The binder covers a compact patch on a DUF6221 family protein from Streptomyces: one face of a helix, the loop that follows it and a nearby helical arginine. The patch mixes aromatic rings with charged and polar side chains. All structures and outcomes here are computed, and none rests on a binding measurement.

Target sequence: MNDLVQFLRDQLDEEQRVAEAAPRGPWAVTDAGSIVDADGGRVVSSVGGALDGRVSRWPEGPVVAHVLAHDPARVLREIDAKRKLLDEFEQADRYSRTTWGQSNADQSRARTLGKVLRLLALPYADRPGYREEWRP

The binder is a nanobody, numbered sequentially along its chain, and starts as: QVQLQESGGGLVQAGGSLRLSCAASGSDISNYIMGWYRQAPGKEREQVAGIFNSRHISYADSVKGRFTISRDNDTVYLQMNSLKPEDTAVYYCAAIDLKRPSDESDLEYWGQGTQVTVSS

The predicted pose of the binder on its target:
Amino acid sequence: MNDLVQFLRDQLDEEQRVAEAAPRGPWAVTDAGSIVDADGGRVVSSVGGALDGRVSRWPEGPVVAHVLAHDPARVLREIDAKRKLLDEFEQADRYSRTTWGQSNADQSRARTLGKVLRLLALPYADRPGYREEWRP
Amino acid sequence: QVQLQESGGGLVQAGGSLRLSCAASGSDISNYIMGWYRQAPGKEREQVAGIFNSRHISYADSVKGRFTISRDNDTVYLQMNSLKPEDTAVYYCAAIDLKRPSDESDLEYWGQGTQVTVSS
């Protein structure tokens, strides 16, 4: 379990570095269709054109919706929630290893949170250092 | 450095109640398990009750249902109800660092102890 915790922290650290290096969220779309950062700086310029009387604009609406839903501000909030879950597991695990934490309830809590961490690791199963023994 | 001071011991009749207090000073104890141990004459020291937070509370089988441990910032309490002569002991407060990632054993701090005597 210590190796799984460390693996997850390493993945969250990398994701955090990427999110912090990106233009600061929240991102928004302008009337012209561009995506801008929290300071109004451009993240993605819109491109439009006409062909046979049809007007097209890139990026298209579904793409814009997906990009805005996963901006750096959102990603950082997700990382924070995952770090709190890792902290909950470590408290339960360390307590369960002390002479105080030997009850069935204490042992069950640590095991259950350990299973939650294995689920949390599934999005990273393609990353170097993932161990197949962690798969739920 | 953590310093622990117990209080609230004394003499009580069987069936009575006492409330022990353990005041901590010197350092933040938010990451410590706070525990009560006791040692009766001629016996080994034993765990009585421990608390880290509301999800991590432990009791010895011999005191379950009669004793309640609780925590308020730097003070830990042990409410002892339905006391029996076999509860007679010196009660010690201890603090154990839960978050220390050391290759050393958990660091323990101990109080001086407070006598609890339950007469029949």

Initially, binder Ile33, Tyr37, Gln47 and Ser58 gather around target Trp100, while binder Ile33, Phe52, His56 and Leu98 lie against target Tyr95. Each step mutates the binder and is compared with the working design, the best so far.

## Step 1: CDR3

What does Ile96Val/Pro101Val do to the starting design?

Prediction: The pair outperforms it in silico and becomes the working design. Position 96 still only grazes target Trp100, but Val101 rests against target Arg97 and Thr98, where proline had no steady contact. This added packing may outweigh the hydrogen bonds lost from binder Tyr37 and Ser58, though neither mutation is tested alone.

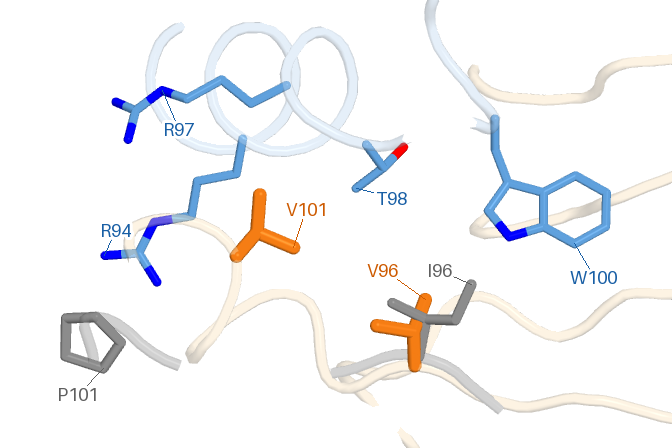
Pro101Val and Ile96Val near target Arg97, Thr98 and Trp100, with old side chains overlaid in gray, new ones in orange and target residues in blue. Throughout, dashed lines are the polar contacts of just the one model drawn; the discussion ignores those that don't recur across predictions.

## Step 2: CDR2 and CDR3

How does Gly50Asn/Asp106Glu fare?

Prediction: It is computed to be strongly unfavorable, with no reliable binding arrangement. Binder Gly50 lightly touched target Trp100, and binder Asp106 brushed target Thr98 and Thr99. A side chain at 50 might crowd the tryptophan, but either mutation could be responsible.

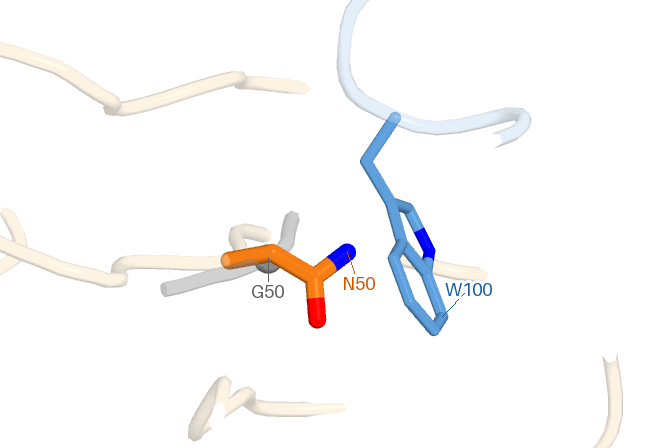
Gly50Asn beside target Trp100.

## Step 3: CDR3

What follows from Leu98Asp?

Prediction: The variant badly underperforms in silico and cannot be placed with confidence. Binder Leu98 lay against target Arg94. Although aspartate offers an opposite charge, this spot probably needs nonpolar contact with the arginine's long stem.

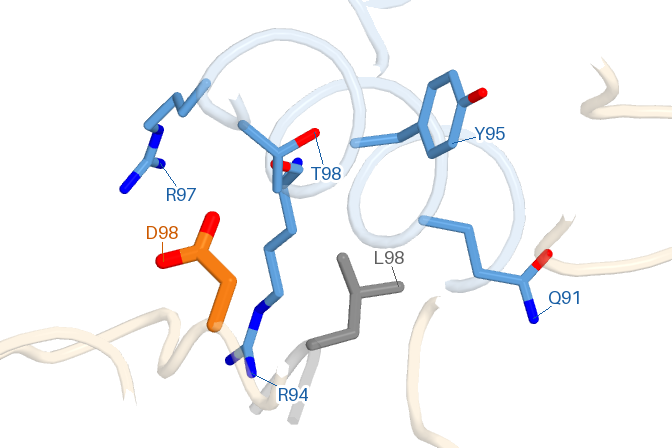
Leu98Asp, overlaid on the earlier pose, near target Arg94 and Tyr95.

## Step 4: CDR2

What is the effect of Ile57Trp?

Prediction: It is computed to be unfavorable. Both residues merely skim target Tyr95, so the large ring adds no packing. The contacts do not explain the decline.

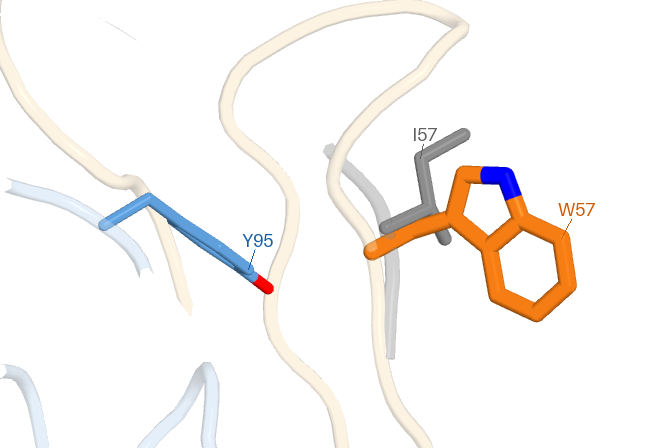
Ile57Trp near target Tyr95.

## Step 5: CDR1 and CDR3

Where does Gly35Lys/Leu98Met lead?

Prediction: The pair is predicted to be very harmful, leaving the binder's placement uncertain. Binder Gly35 sat at the edge of target Trp100, and Leu98 against target Arg94. Methionine stays nonpolar, so a long, charged lysine beside the tryptophan is the likelier culprit, though unproven.

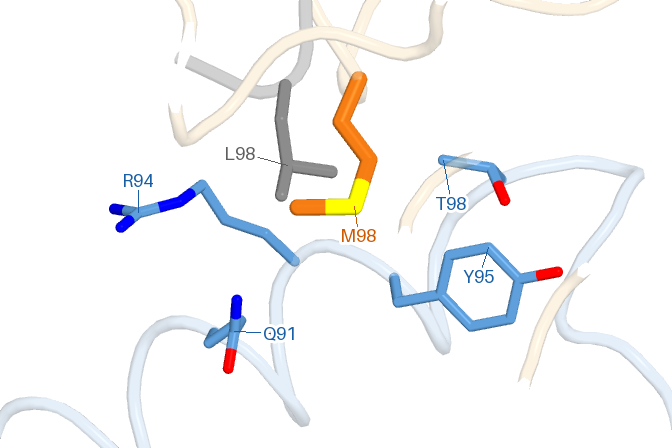
Leu98Met near target Gln91, Arg94 and Tyr95.

## Step 6: CDR2 and CDR3

How does Arg55Asn/Lys99Tyr compare?

Prediction: It is computed to be roughly neutral, and the working design stays. Position 55 trades a salt bridge with target Glu88 for a backbone hydrogen bond to target Arg109. Tyr99 keeps the backbone bond to target Arg94 and adds packing there and on target Glu90. Binder Ser58 regains its hydrogen bonds, while Val101 leaves target Arg97. Gains and losses may cancel.

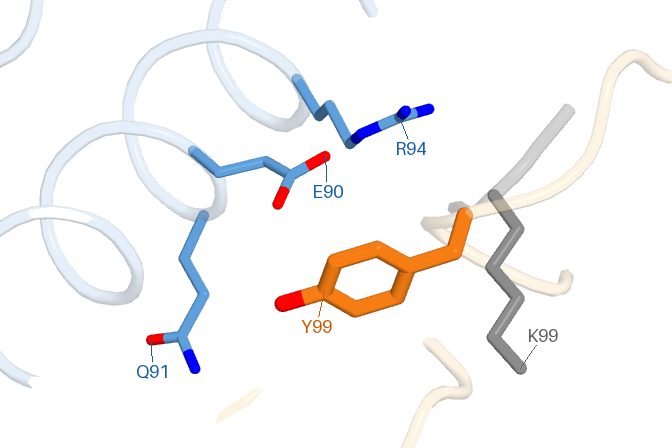
Lys99Tyr beside target Glu90, Gln91 and Arg94.

## Step 7: CDR2

What happens with Gly50Asp?

Prediction: This mutation is computed to be highly unfavorable, and no convincing complex emerges. With asparagine in step 2, it suggests that the space between binder position 50 and target Trp100 cannot take a polar side chain of this size.

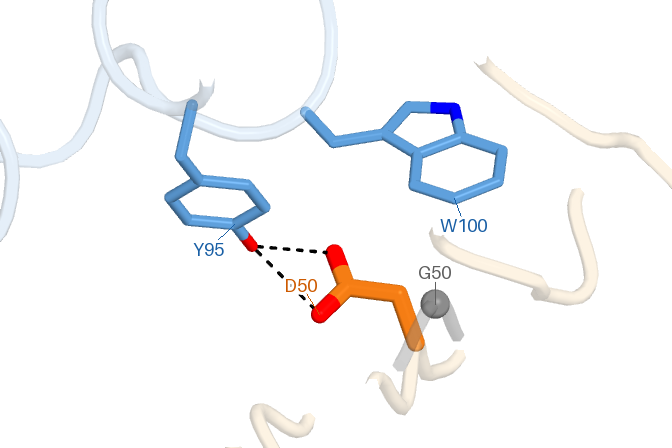
Gly50Asp near target Tyr95 and Trp100.

## Step 8: CDR2

What does Ser58Leu bring?

Prediction: The design underperforms severely in silico, without a dependable pose. Binder Ser58 touched target Tyr95 and Trp100 only lightly, though it hydrogen-bonds to them in some designs. Leucine lacks the hydroxyl and may be too bulky here.

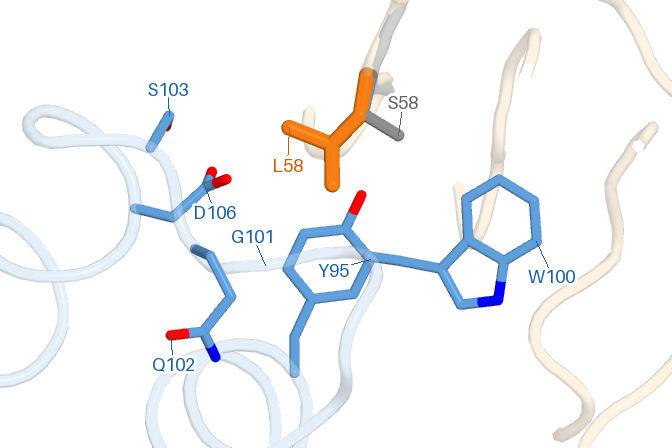
Ser58Leu, overlaid on the earlier pose, near target Tyr95 and Trp100.

## Step 9: CDR2 and CDR3

What comes of Phe52Leu/Asp106Gln?

Prediction: The pair is predicted to be helpful and is carried forward. Leu52 retains phenylalanine's packing on target Gln91 and Tyr95. Where aspartate hardly reached, Gln106 presses against target Thr98 and Thr99, hydrogen-bonding to the latter's side chain and backbone. Binder Gln47 also bonds to that backbone and Arg55 to target Arg109, although Val101 loses target Arg97. The longer, neutral amide plausibly suits the loop, but the mutations share the credit.

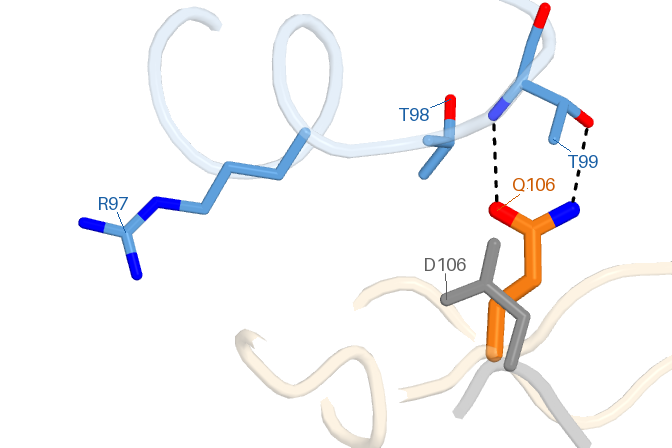
Asp106Gln beside target Arg97, Thr98 and Thr99.

## Step 10: CDR1 and CDR3

How does the design respond to Ile33Phe/Asp103Asn?

Prediction: The pair is computed to be markedly unfavorable, with no trustworthy placement. Binder Ile33 nestled among target Tyr95, Thr98 and Trp100, and Asp103 formed a salt bridge with target Arg97. Phenylalanine may overfill that niche, and asparagine removes the charge; their effects cannot be separated.

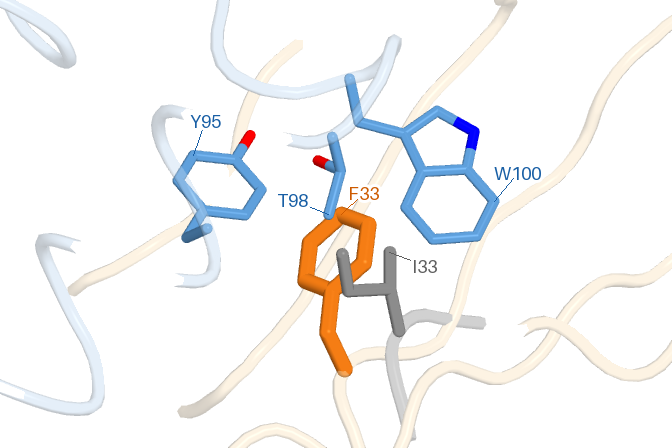
Ile33Phe among target Tyr95, Thr98 and Trp100.

## Step 11: CDR1 and CDR2

What about Ile33Lys/Ser58Glu?

Prediction: The combination is predicted to be severely harmful, and its position on the target is unresolved. Both binder residues bordered target Tyr95 and Trp100. Burying charges beside these rings is probably costly, and glutamate, like leucine earlier, is larger than serine.

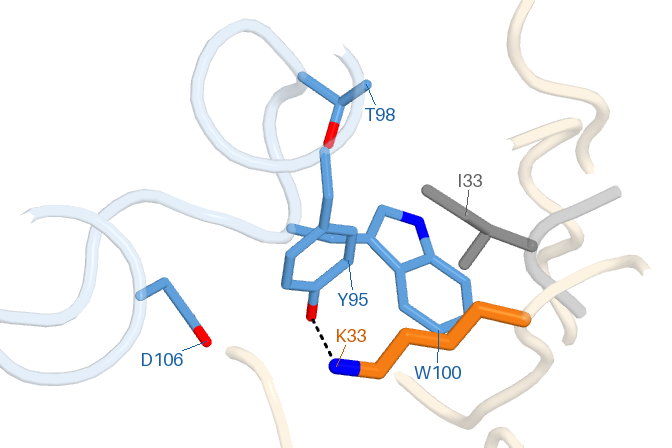
Ile33Lys near target Tyr95, Thr98 and Trp100.

## Step 12: CDR2

What does His56Tyr do?

Prediction: It outperforms the working design in silico and replaces it. Tyrosine preserves histidine's packing on target Gln91, Ala92, Tyr95 and Arg109, and adds a hydrogen bond to Arg109. Binder Val101 returns to target Arg97, while Asn53 loses a hydrogen bond to target Gln91. A longer ring with a polar tip seems to suit this mixed surface.

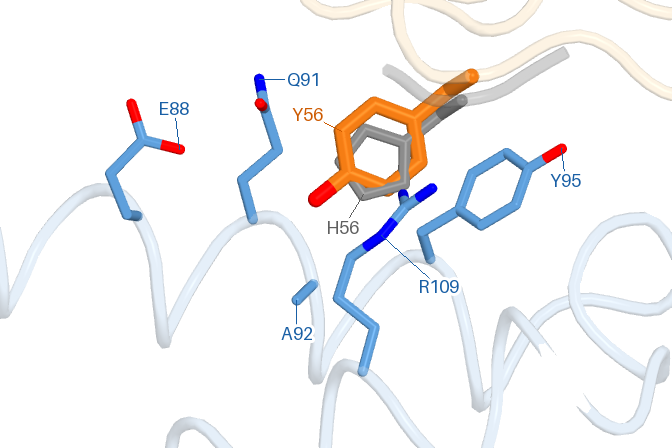
His56Tyr among target Gln91, Ala92, Tyr95 and Arg109.

## Step 13: CDR2

How does Tyr56Asn turn out?

Prediction: It is predicted to be harmful. Of tyrosine's partners, asparagine keeps only target Tyr95. Binder Arg55 also loses its bond to target Arg109, and Val101 its packing on target Arg97. The small amide apparently cannot span the surface that the ring covered.

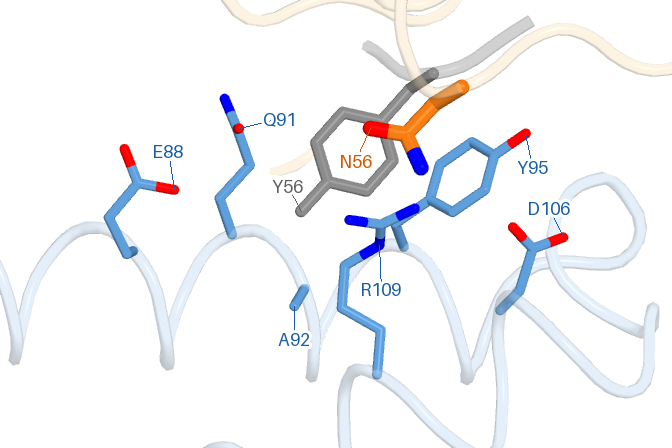
Tyr56Asn near target Ala92, Tyr95 and Arg109.

## Step 14: CDR2 and CDR3

What results from Tyr56Asn/Asp103Arg?

Prediction: The pair underperforms in silico. The losses of step 13 recur, and binder Arg103 puts a positive charge near target Arg97 in place of a salt bridge. Repulsion is expected, but Tyr56Asn is unfavorable by itself, so the arginine's share is unclear.

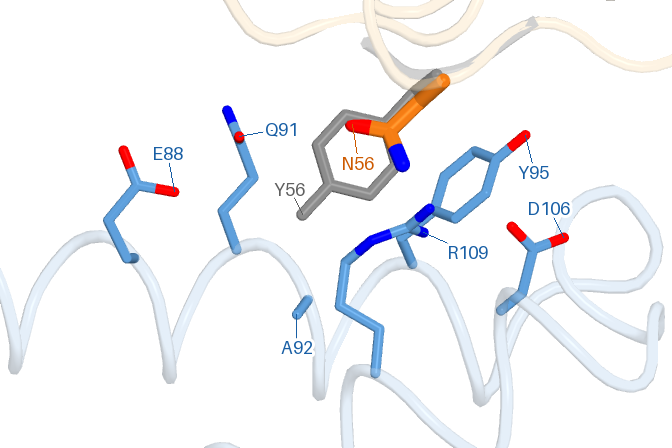
Tyr56Asn near target Gln91, Tyr95 and Arg109.

## Step 15: CDR1 and CDR2

What is the outcome of Gly35Arg/Tyr56Asp?

Prediction: It is computed to be strongly unfavorable, yielding no credible pose. Aspartate removes the binder ring that reached from target Gln91 to Arg109. Arginine, like lysine in step 5, may crowd target Trp100, though neither replacement of binder Gly35 is tried alone.

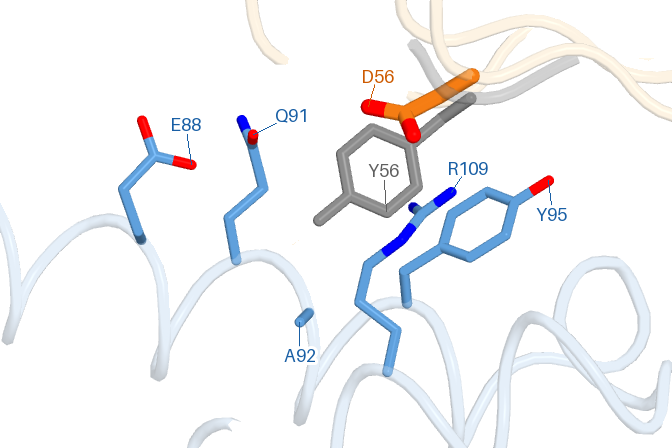
Tyr56Asp, overlaid on the earlier pose, near target Gln91, Tyr95 and Arg109.

## Step 16: CDR1 and CDR3

How does Ile33Leu/Val101Leu perform?

Prediction: The pair is predicted to be harmful. Leu33 keeps isoleucine's partners, but Leu101 exchanges packing on target Arg97 and Thr98 for a backbone hydrogen bond to target Arg94. Binder Gln47 and Gln106 lose their bonds to the backbone of target Thr99, and Gln106 slips off Thr98, while binder Asn53 regains target Gln91. A looser hold on the loop may explain the result.

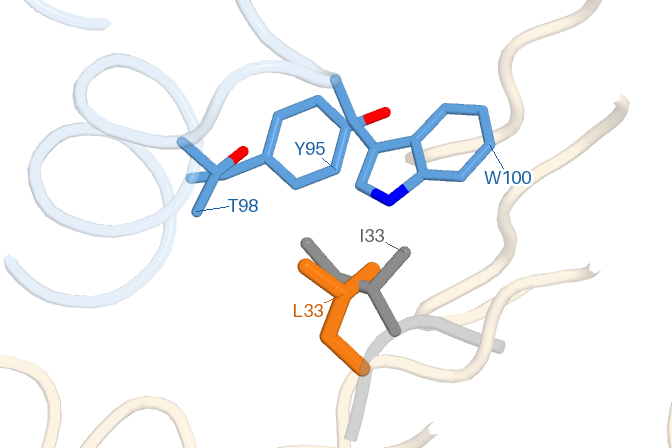
Ile33Leu among target Tyr95, Thr98 and Trp100.

## The resulting design

The best design comes from step 12 and carries Phe52Leu/His56Tyr/Ile96Val/Pro101Val/Asp106Gln. It far outperforms the start in silico, although its modelled interface is only moderately certain.

Final sequence: QVQLQESGGGLVQAGGSLRLSCAASGSDISNYIMGWYRQAPGKEREQVAGILNSRYISYADSVKGRFTISRDNDTVYLQMNSLKPEDTAVYYCAAVDLKRVSDESQLEYWGQGTQVTVSS

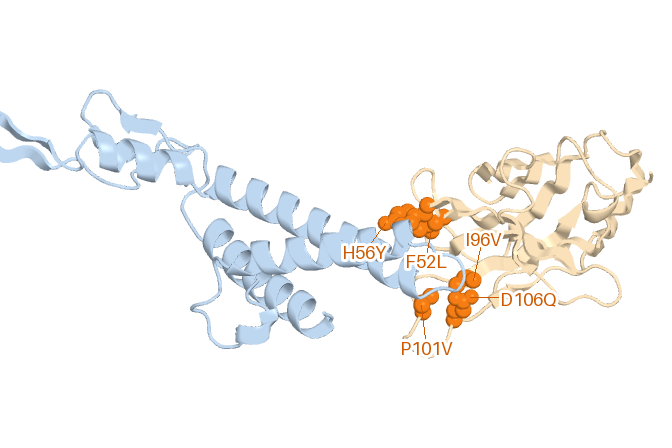
The final complex, with the target pale blue, the binder pale orange and side chains that differ from the start as orange spheres.

## What this target wants

The predictions favor a close, largely nonpolar fit around target Tyr95 and Trp100, supplied by binder Ile33 and Tyr37, with glycines at 35 and 50 and a small serine at 58. On the helical surface, they favor nonpolar Leu98 against target Arg94, Leu52 against target Gln91, and Tyr56 both packing and bonding to target Arg109.

At the loop, the favored design uses compact Val101 against target Arg97 and Thr98, and the neutral amides Gln47 and Gln106 to hydrogen-bond with target Thr99. It retains salt bridges from binder Asp103 to target Arg97 and from Arg55 to target Glu88, though neither is tested in isolation.

Single mutations argue against aspartate at 50 or 98, leucine at 58, tryptophan at 57 and asparagine at 56. Paired mutations suggest, less firmly, avoiding bulk or charge at 33 and 35.